Antibody substitutions against a MarR family protein

The surface this antibody covers on its target, a bacterial MarR family protein, takes in a stretch of helix, the strand that follows it and several nearby loops. It mixes hydrophobic side chains with polar and charged ones. The binder is an Fv, the paired variable domains of a heavy and a light chain.

Target sequence: MSMTKLAGAKPSTAKVAGEESRTVASANWTFMTNHTHVLLSLYRQPDQRLRDVAVAVGITERMVQRVVAELVEANYLMITKQGRCNRYTVNANLQLRHPLEKHHKIGELLDLLSLDPGDDQA

Starting design: VH: QVQLQQSGAELVRPGASVTLSCKASGYSSTIKSMHWVKQTPVHGLEWIGTINRRFGNEAYNQKFKGKAILTAGKSSSTAYMELRSLTSEDSAVYYCTGKYGDYIYWGQGTLVTVSA VL: DVVMTQTPLSLPVSLGDQASISCRSSQSFDDELLKNSLHWYLQKPGQSPNLLIYKVSNRASGVPDRFSGSGSGTDFTLKISRVEAEDLGVYFCSQILLTPQTFGGGTKLEIK

The two are predicted to dock like this:
Amino acid sequence: MSMTKLAGAKPSTAKVAGEESRTVASANWTFMTNHTHVLLSLYRQPDQRLRDVAVAVGITERMVQRVVAELVEANYLMITKQGRCNRYTVNANLQLRHPLEKHHKIGELLDLLSLDPGDDQA
Amino acid sequence: QVQLQQSGAELVRPGASVTLSCKASGYSSTIKSMHWVKQTPVHGLEWIGTINRRFGNEAYNQKFKGKAILTAGKSSSTAYMELRSLTSEDSAVYYCTGKYGDYIYWGQGTLVTVSA
Amino acid sequence: DVVMTQTPLSLPVSLGDQASISCRSSQSFDDELLKNSLHWYLQKPGQSPNLLIYKVSNRASGVPDRFSGSGSGTDFTLKISRVEAEDLGVYFCSQILLTPQTFGGGTKLEIK
Repeated sequence: MSMTKLAGAKPSTAKVAGEESRTVASANWTFMTNHTHVLLSLYRQPDQRLRDVAVAVGITERMVQRVVAELVEANYLMITKQGRCNRYTVNANLQLRHPLEKHHKIGELLDLLSLDPGDDQA
Repeated sequence: QVQLQQSGAELVRPGASVTLSCKASGYSSTIKSMHWVKQTPVHGLEWIGTINRRFGNEAYNQKFKGKAILTAGKSSSTAYMELRSLTSEDSAVYYCTGKYGDYIYWGQGTLVTVSA
Repeated sequence: DVVMTQTPLSLPVSLGDQASISCRSSQSFDDELLKNSLHWYLQKPGQSPNLLIYKVSNRASGVPDRFSGSGSGTDFTLKISRVEAEDLGVYFCSQILLTPQTFGGGTKLEIK
């Protein structure tokens, strides 16, 4: 997971708006990817609609749908029906994917990010 | 160009275990998850579960949890399914499947026959 | 579990006839994510299933245009405008997003 471009990779070659506006000129980037944000939203509220996830994450509903499909294919997320609504379950015991991170489980990360500010001083 | 090559037919005794394999070749190296499906005349096609070939993450149909154990091979090109404590109800054709782009590819199937 | 119910179970036809196969889900596929998980397969005698239609209505590569898929909600249909001998076999629908993934019971297309 990386929110940052390498310093020497592209600054001299062909940068304009778009991709760089997310990462460079304004330092307008975040530490967590959209996959993490979508997982976190569904972990906290498992029965919300994907349009609500899109608002919370700040991406389009179409992008949320793509991210959800990728998370299901990677087995981090399961979808079941609860009545007429989808219910999302995170497979919290699975390890993270990047070699730098894979000693930890996705549930540990999501639990950390879910703590209230008053509760997370431990 | 995507090929899923499954191991050959198995004749096994009740109570034993068997391990089936599914090897992805050709462009199938981009298939990330391998799924397993059971086919019988009585129940038709039943999804058993899936394993991510690269990371080894698995998920199971609850019906097959404990019956099937999915693993990924060392090279990540091969996925395995162990069927444990075999009974005659486990006699079936077992398929592996994988998704490449929008397409779903199937192996040729492995016949498992459980008989005394 | 989402149940996929196919009708008919057996569909005898003459060559050149139109054929229509129904797949009904026990849960509504109201959103695009779920609709994109609905697929059709053909299993010819002695073969494994092969993808025929993906995402409700898209023909897989090499599938003739006499095959079409449609539907929404709980009701999905596969149509063959003019049945040919190579179309004979068992047709299955599936959904691959909800856990567990589930298949229809199959429709055997056969010569009467």

Residues are numbered sequentially along each chain, not by an antibody convention. Binder residues are marked heavy-chain or light-chain, and unmarked residues belong to the target. All structures and binding effects here are computed predictions, not measurements. Each design is made from the running best and compared with it, beginning with the starting design.

Judge the light-chain D31→Y variant: does predicted binding to the target drop? Yes, it drops. In CDR-L1, the aspartate forms a hydrogen bond with N86. The tyrosine variant cannot be placed on the target with confidence, so its contacts are unknown. Losing a small polar partner for N86 may contribute, but that is only an inference. The starting design remains the running best.

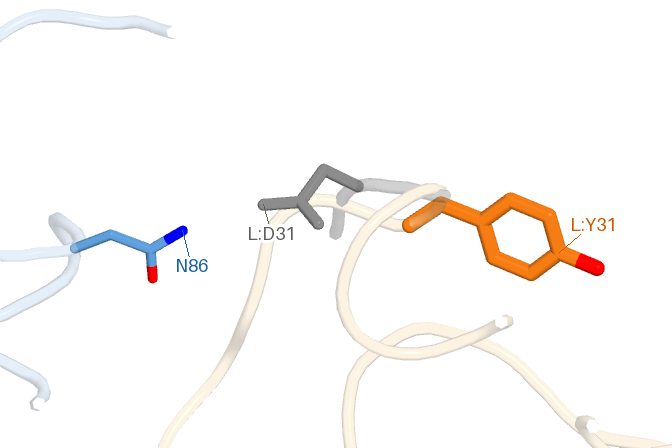
Light-chain D31→Y near N86, with the variant laid onto the earlier design's pose, the old side chain in gray, the new one in orange and the target in blue. Each close-up shows one of several predicted models, with close polar atoms joined by dashes; some don't hold up in repeat predictions, and the text doesn't count them.

If heavy-chain F55→W were the only difference from the running best, would predicted binding remain the same? Yes, it would be about the same. The phenylalanine in CDR-H2 rests against R97, and so does the tryptophan. Either aromatic ring offers a flat face to an arginine, and the larger one appears to add nothing. Phenylalanine stays.

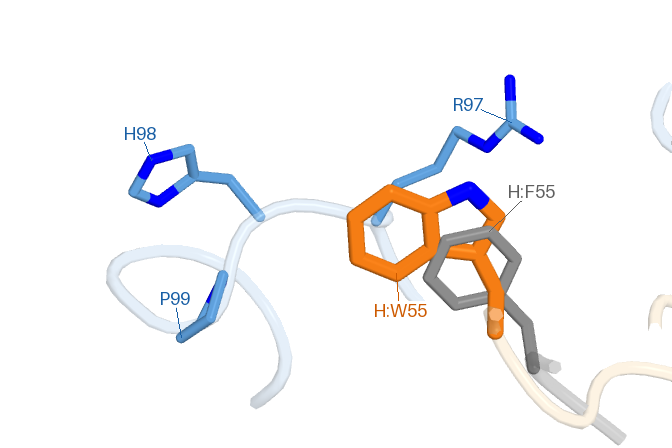
Heavy-chain F55→W beside R97, H98 and P99.

Does heavy-chain N52→T compromise binding in the model? It doesn't; it strengthens it. The asparagine in CDR-H2 only grazes A74 and N75, whereas threonine settles against A74. Its methyl group plausibly suits the small nonpolar alanine better than an amide does. The gain comes even though heavy-chain S33 loses its hydrogen bond to the backbone of E73. This design becomes the running best.

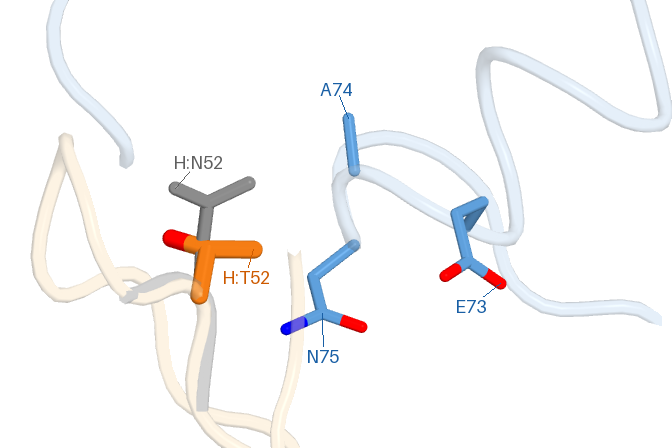
Heavy-chain N52→T beside E73, A74 and N75.

May I ask whether light-chain D31→Y, on this new background, reduces the binder's predicted hold on the target? Yes, the hold is greatly reduced. Here the aspartate makes only marginal contact with N86, so a lost hydrogen bond is a poor explanation. The tyrosine variant again has no reliable placement, which leaves the cause open. The substitution is dropped.

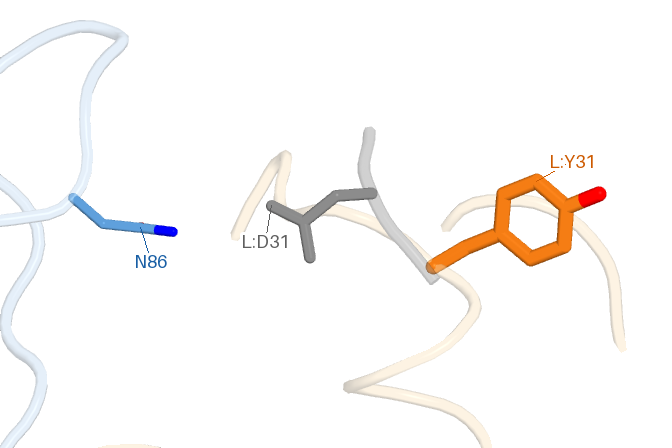
Light-chain D31→Y with N86 drawn.

Judge the light-chain L34→E + L98→F + T99→N variant: does computed binding drop? No, it climbs sharply. In CDR-L1, light-chain L34 hardly reaches K81 and N86, but glutamate forms a salt bridge with the first and a hydrogen bond with the second, a natural match for a charged, polar patch. In CDR-L3, light-chain F98 keeps the leucine's contacts with I79 and T80 and extends to K81. Light-chain N99 does what threonine did, lying against M78 and making a backbone-to-backbone hydrogen bond with I79.

Elsewhere, light-chain V2 now meets K81, and light-chain D31 lies against Q65, close to the like charge of E61. The new interactions around K81 are a plausible source of the gain, but no single substitution can take the credit. All three pass into the running best.

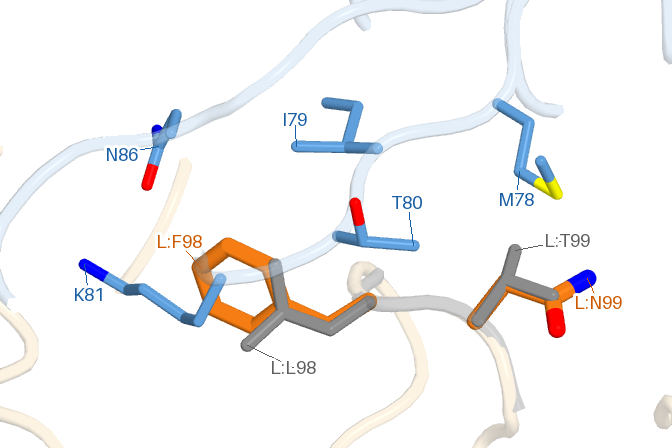
Light-chain L98→F + T99→N beside M78, I79, T80, K81 and N86.

If light-chain F98→Y were the only change, would modelled binding remain the same? No, it would decrease a great deal. Tyrosine keeps the ring's contacts with I79, T80 and K81 and also reaches N86, forming a hydrogen bond there. However, light-chain E34 loses its own hydrogen bond to N86. The added hydroxyl seems to displace a better partner, a reminder that a new bond can come at a neighbor's expense. Phenylalanine is retained.

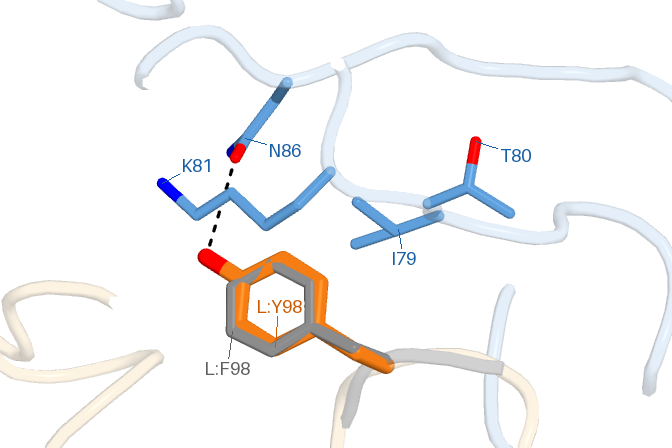
Light-chain F98→Y beside I79, T80, K81 and N86.

Can you tell whether heavy-chain E58→T compromises predicted binding? No, binding is essentially intact. Glutamate and threonine both merely brush N75, so this CDR-H2 side chain probably contributes little, with or without a charge. The running best is unchanged.

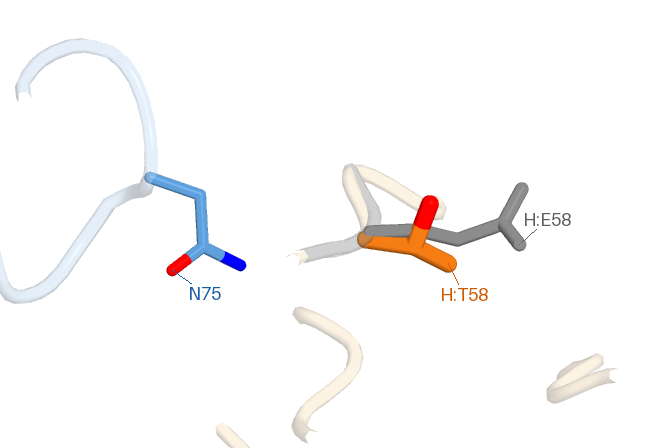
Heavy-chain E58→T near N75.

Does heavy-chain S28→G reduce how well the binder is expected to hold onto the target? No, the hold is about the same. Neither serine nor glycine at this CDR-H1 position makes lasting contact with the target, so there is little to gain or lose. Serine stays.

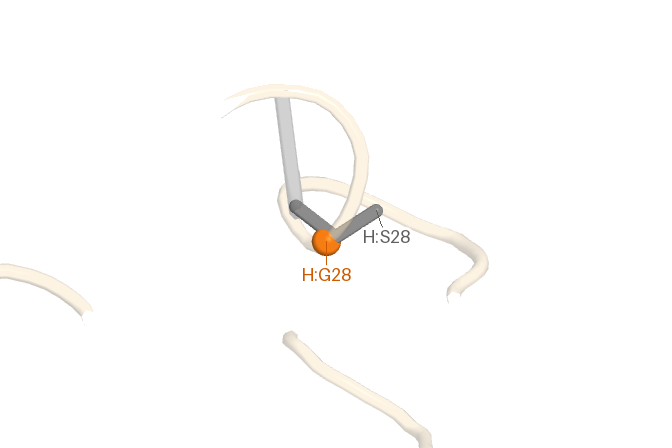
Heavy-chain S28→G, with no target residue close enough to be drawn.

Judge the variant with heavy-chain S33→D + light-chain D31→N + light-chain L33→I: does predicted binding drop? Yes, it drops steeply. Heavy-chain S33 in CDR-H1 has no stable contact by now, and aspartate there brings a negative charge just within reach of the acidic E73. Light-chain N31 stays against Q65 and removes the like-charge pairing with E61, which on its own might be expected to help.

Light-chain L33 lies along the helix at Q65, V68 and A69, and its backbone forms a hydrogen bond with Q65. Isoleucine, which branches closer to the backbone, loses that bond and the A69 contact. A poorer helix fit or the added acid could be responsible, but this design cannot separate them. None of the three is kept.

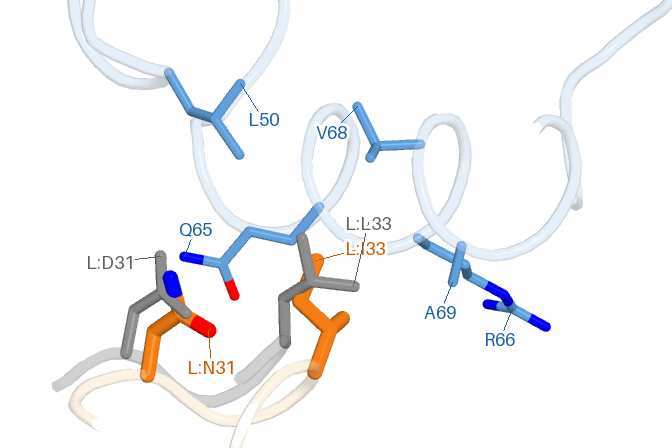
Light-chain L33→I + D31→N beside L50, Q65, R66, V68 and A69.

If light-chain D31→Y were the only difference from the present running best, would predicted binding remain the same? No, it would increase. The aspartate sits against Q65 and near the negative charge of E61. Tyrosine removes that repulsion, keeps the Q65 contact and reaches L50, both touching it and forming a hydrogen bond to its backbone. The backbone of light-chain E32 also gains a hydrogen bond to Q65.

The same substitution fared worse on two earlier backgrounds. A likely reading is that the three light-chain substitutions since adopted reposition this residue, giving a long ring with a polar tip somewhere to go. This design becomes the running best.

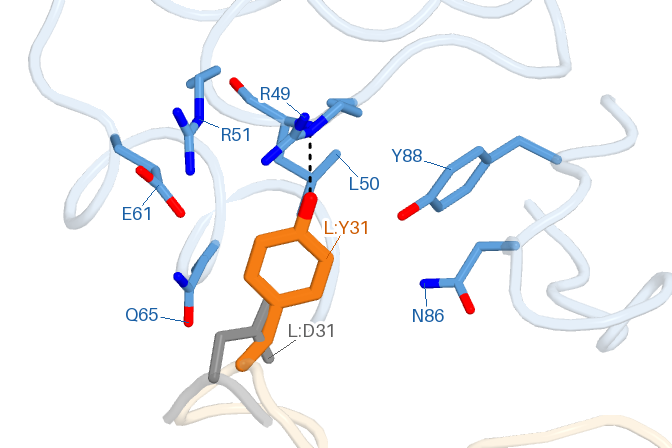
Light-chain D31→Y among R49, L50, R51, E61, Q65, N86 and Y88.

Does light-chain L33→N compromise computed binding? Yes, severely. Asparagine still touches Q65 but gives up V68, A69 and the backbone hydrogen bond to Q65. Light-chain Y31 picks up a hydrogen bond to R49 and contact with E61, and light-chain F98 reaches N86, yet these do not compensate. A polar amide seems a poor substitute for leucine on this hydrophobic part of the helix. Leucine stays.

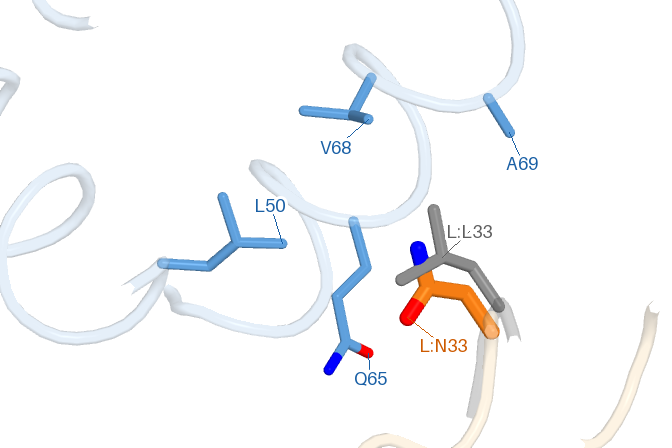
Light-chain L33→N beside L50, Q65, V68 and A69.

May I ask whether heavy-chain T50→I reduces the modelled hold on the target? Yes, the hold is reduced. Threonine in CDR-H2 scarcely meets N75, while isoleucine presses against it. At the same time, heavy-chain A59 loses its contact with N75 and heavy-chain N57 loses its hydrogen bond to the backbone of A74. The extra bulk probably nudges the loop away from better contacts. The substitution is not carried forward.

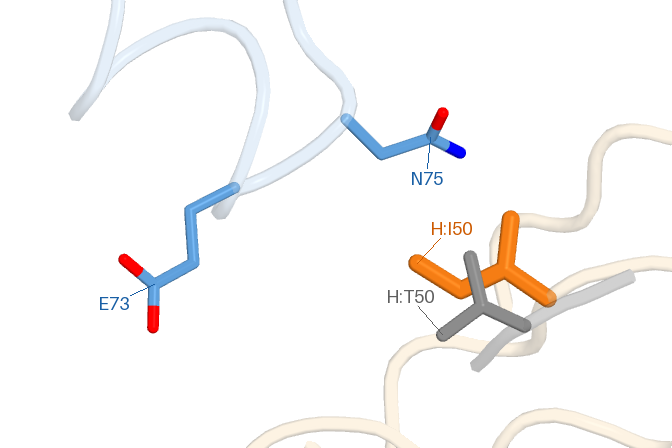
Heavy-chain T50→I beside E73 and N75.

Judge the light-chain Y31→I variant: does predicted binding drop? Yes, by a wide margin. Isoleucine loses both interactions with L50 and only skims Q65. The backbones of light-chain E32 and L33 lose their hydrogen bonds to Q65, and light-chain L97 parts from V72, while light-chain F98 gains contact with T80 and N86. Hydrophobicity alone appears insufficient: the tyrosine's reach and hydroxyl may help seat the whole loop. Tyrosine is retained.

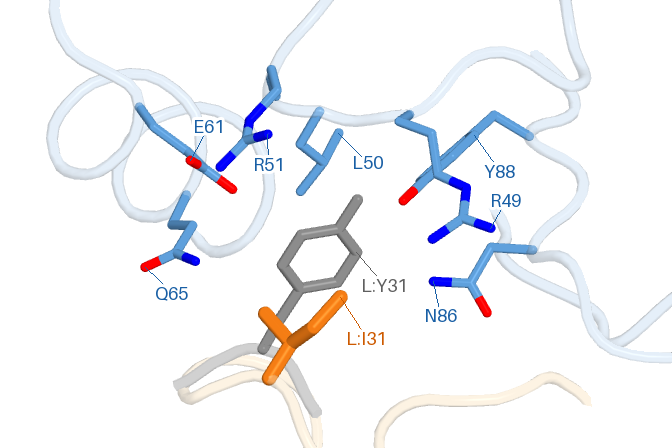
Light-chain Y31→I among R49, L50, R51, E61, Q65, N86 and Y88.

If heavy-chain F55→N + E58→D + A59→T were the only differences, would computed binding remain the same? No, it would decrease greatly. Heavy-chain N55 abandons R97 and makes only faint contact with Y76 and Q95. Heavy-chain D58 is as peripheral to N75 as the glutamate was. Heavy-chain T59 trades the alanine's snug contact with N75 for glancing ones with N75 and M78. Losing the ring and enlarging the alanine are both plausible causes, though neither is isolated. The running best stands.

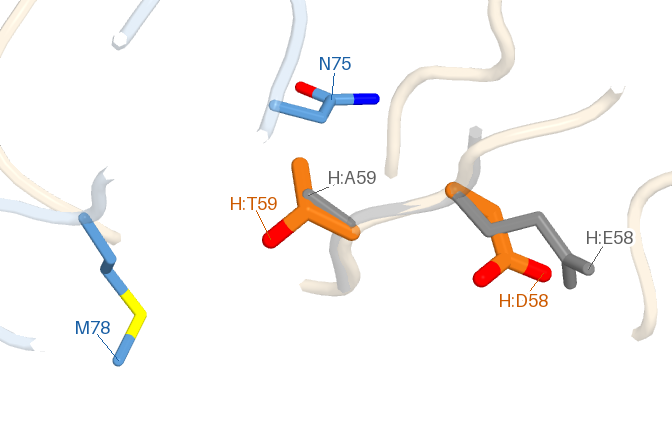
Heavy-chain A59→T + E58→D beside N75 and M78.

Does heavy-chain T52→N + heavy-chain F55→Y + light-chain N99→T compromise predicted binding? Yes, binding is compromised. Heavy-chain N52 goes back to grazing A74 and N75, and heavy-chain S33 regains its hydrogen bond to the backbone of E73. Heavy-chain Y55 still rests on R97, and light-chain T99 preserves the contacts with M78 and I79. Since heavy-chain N52→T helped on its own earlier, its reversal is the likeliest cause, although the other two may contribute. None is adopted.

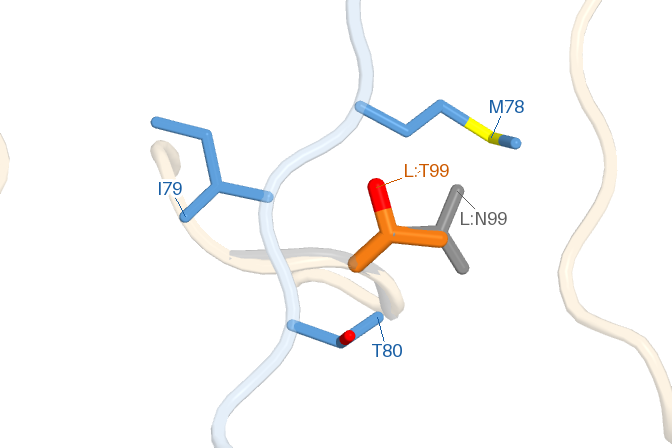
Light-chain N99→T beside M78, I79 and T80.

The best design overall carries heavy-chain N52→T and light-chain D31→Y + L34→E + L98→F + T99→N. It is predicted to bind far better than the starting design, and its interface is modelled with confidence.

Final design: VH: QVQLQQSGAELVRPGASVTLSCKASGYSSTIKSMHWVKQTPVHGLEWIGTITRRFGNEAYNQKFKGKAILTAGKSSSTAYMELRSLTSEDSAVYYCTGKYGDYIYWGQGTLVTVSA VL: DVVMTQTPLSLPVSLGDQASISCRSSQSFDYELEKNSLHWYLQKPGQSPNLLIYKVSNRASGVPDRFSGSGSGTDFTLKISRVEAEDLGVYFCSQILFNPQTFGGGTKLEIK

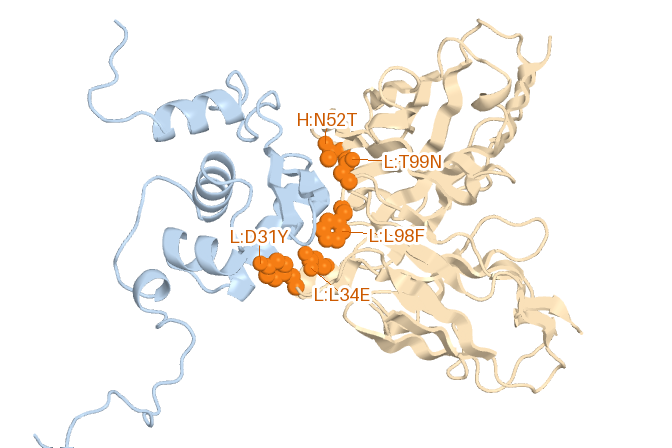
The whole final complex, with the target in pale blue, the binder in pale orange and side chains that differ from the start as orange spheres.

Along the target's helix, the predictions favor leucine at light-chain 33 against Q65, V68 and A69, with light-chain L97 covering V72 and I79. They favor tyrosine at light-chain 31, reaching L50, but only once the other light-chain substitutions are in place. Along the strand, the favored combination is glutamate at light-chain 34 for K81 and N86, phenylalanine at light-chain 98 against I79 and K81, and a backbone hydrogen bond from light-chain 99 to I79, which both threonine and asparagine supply.

On the other side of the interface, they favor threonine at heavy-chain 52 against A74, an aromatic ring at heavy-chain 55 against R97, and leaving heavy-chain N57 and A59 undisturbed around A74 and N75. Heavy-chain 28 and 58 seem to matter little. The predictions argue against a polar side chain at light-chain 33, isoleucine in place of light-chain Y31, a hydroxyl at light-chain 98 that competes for N86, and extra bulk at heavy-chain 50.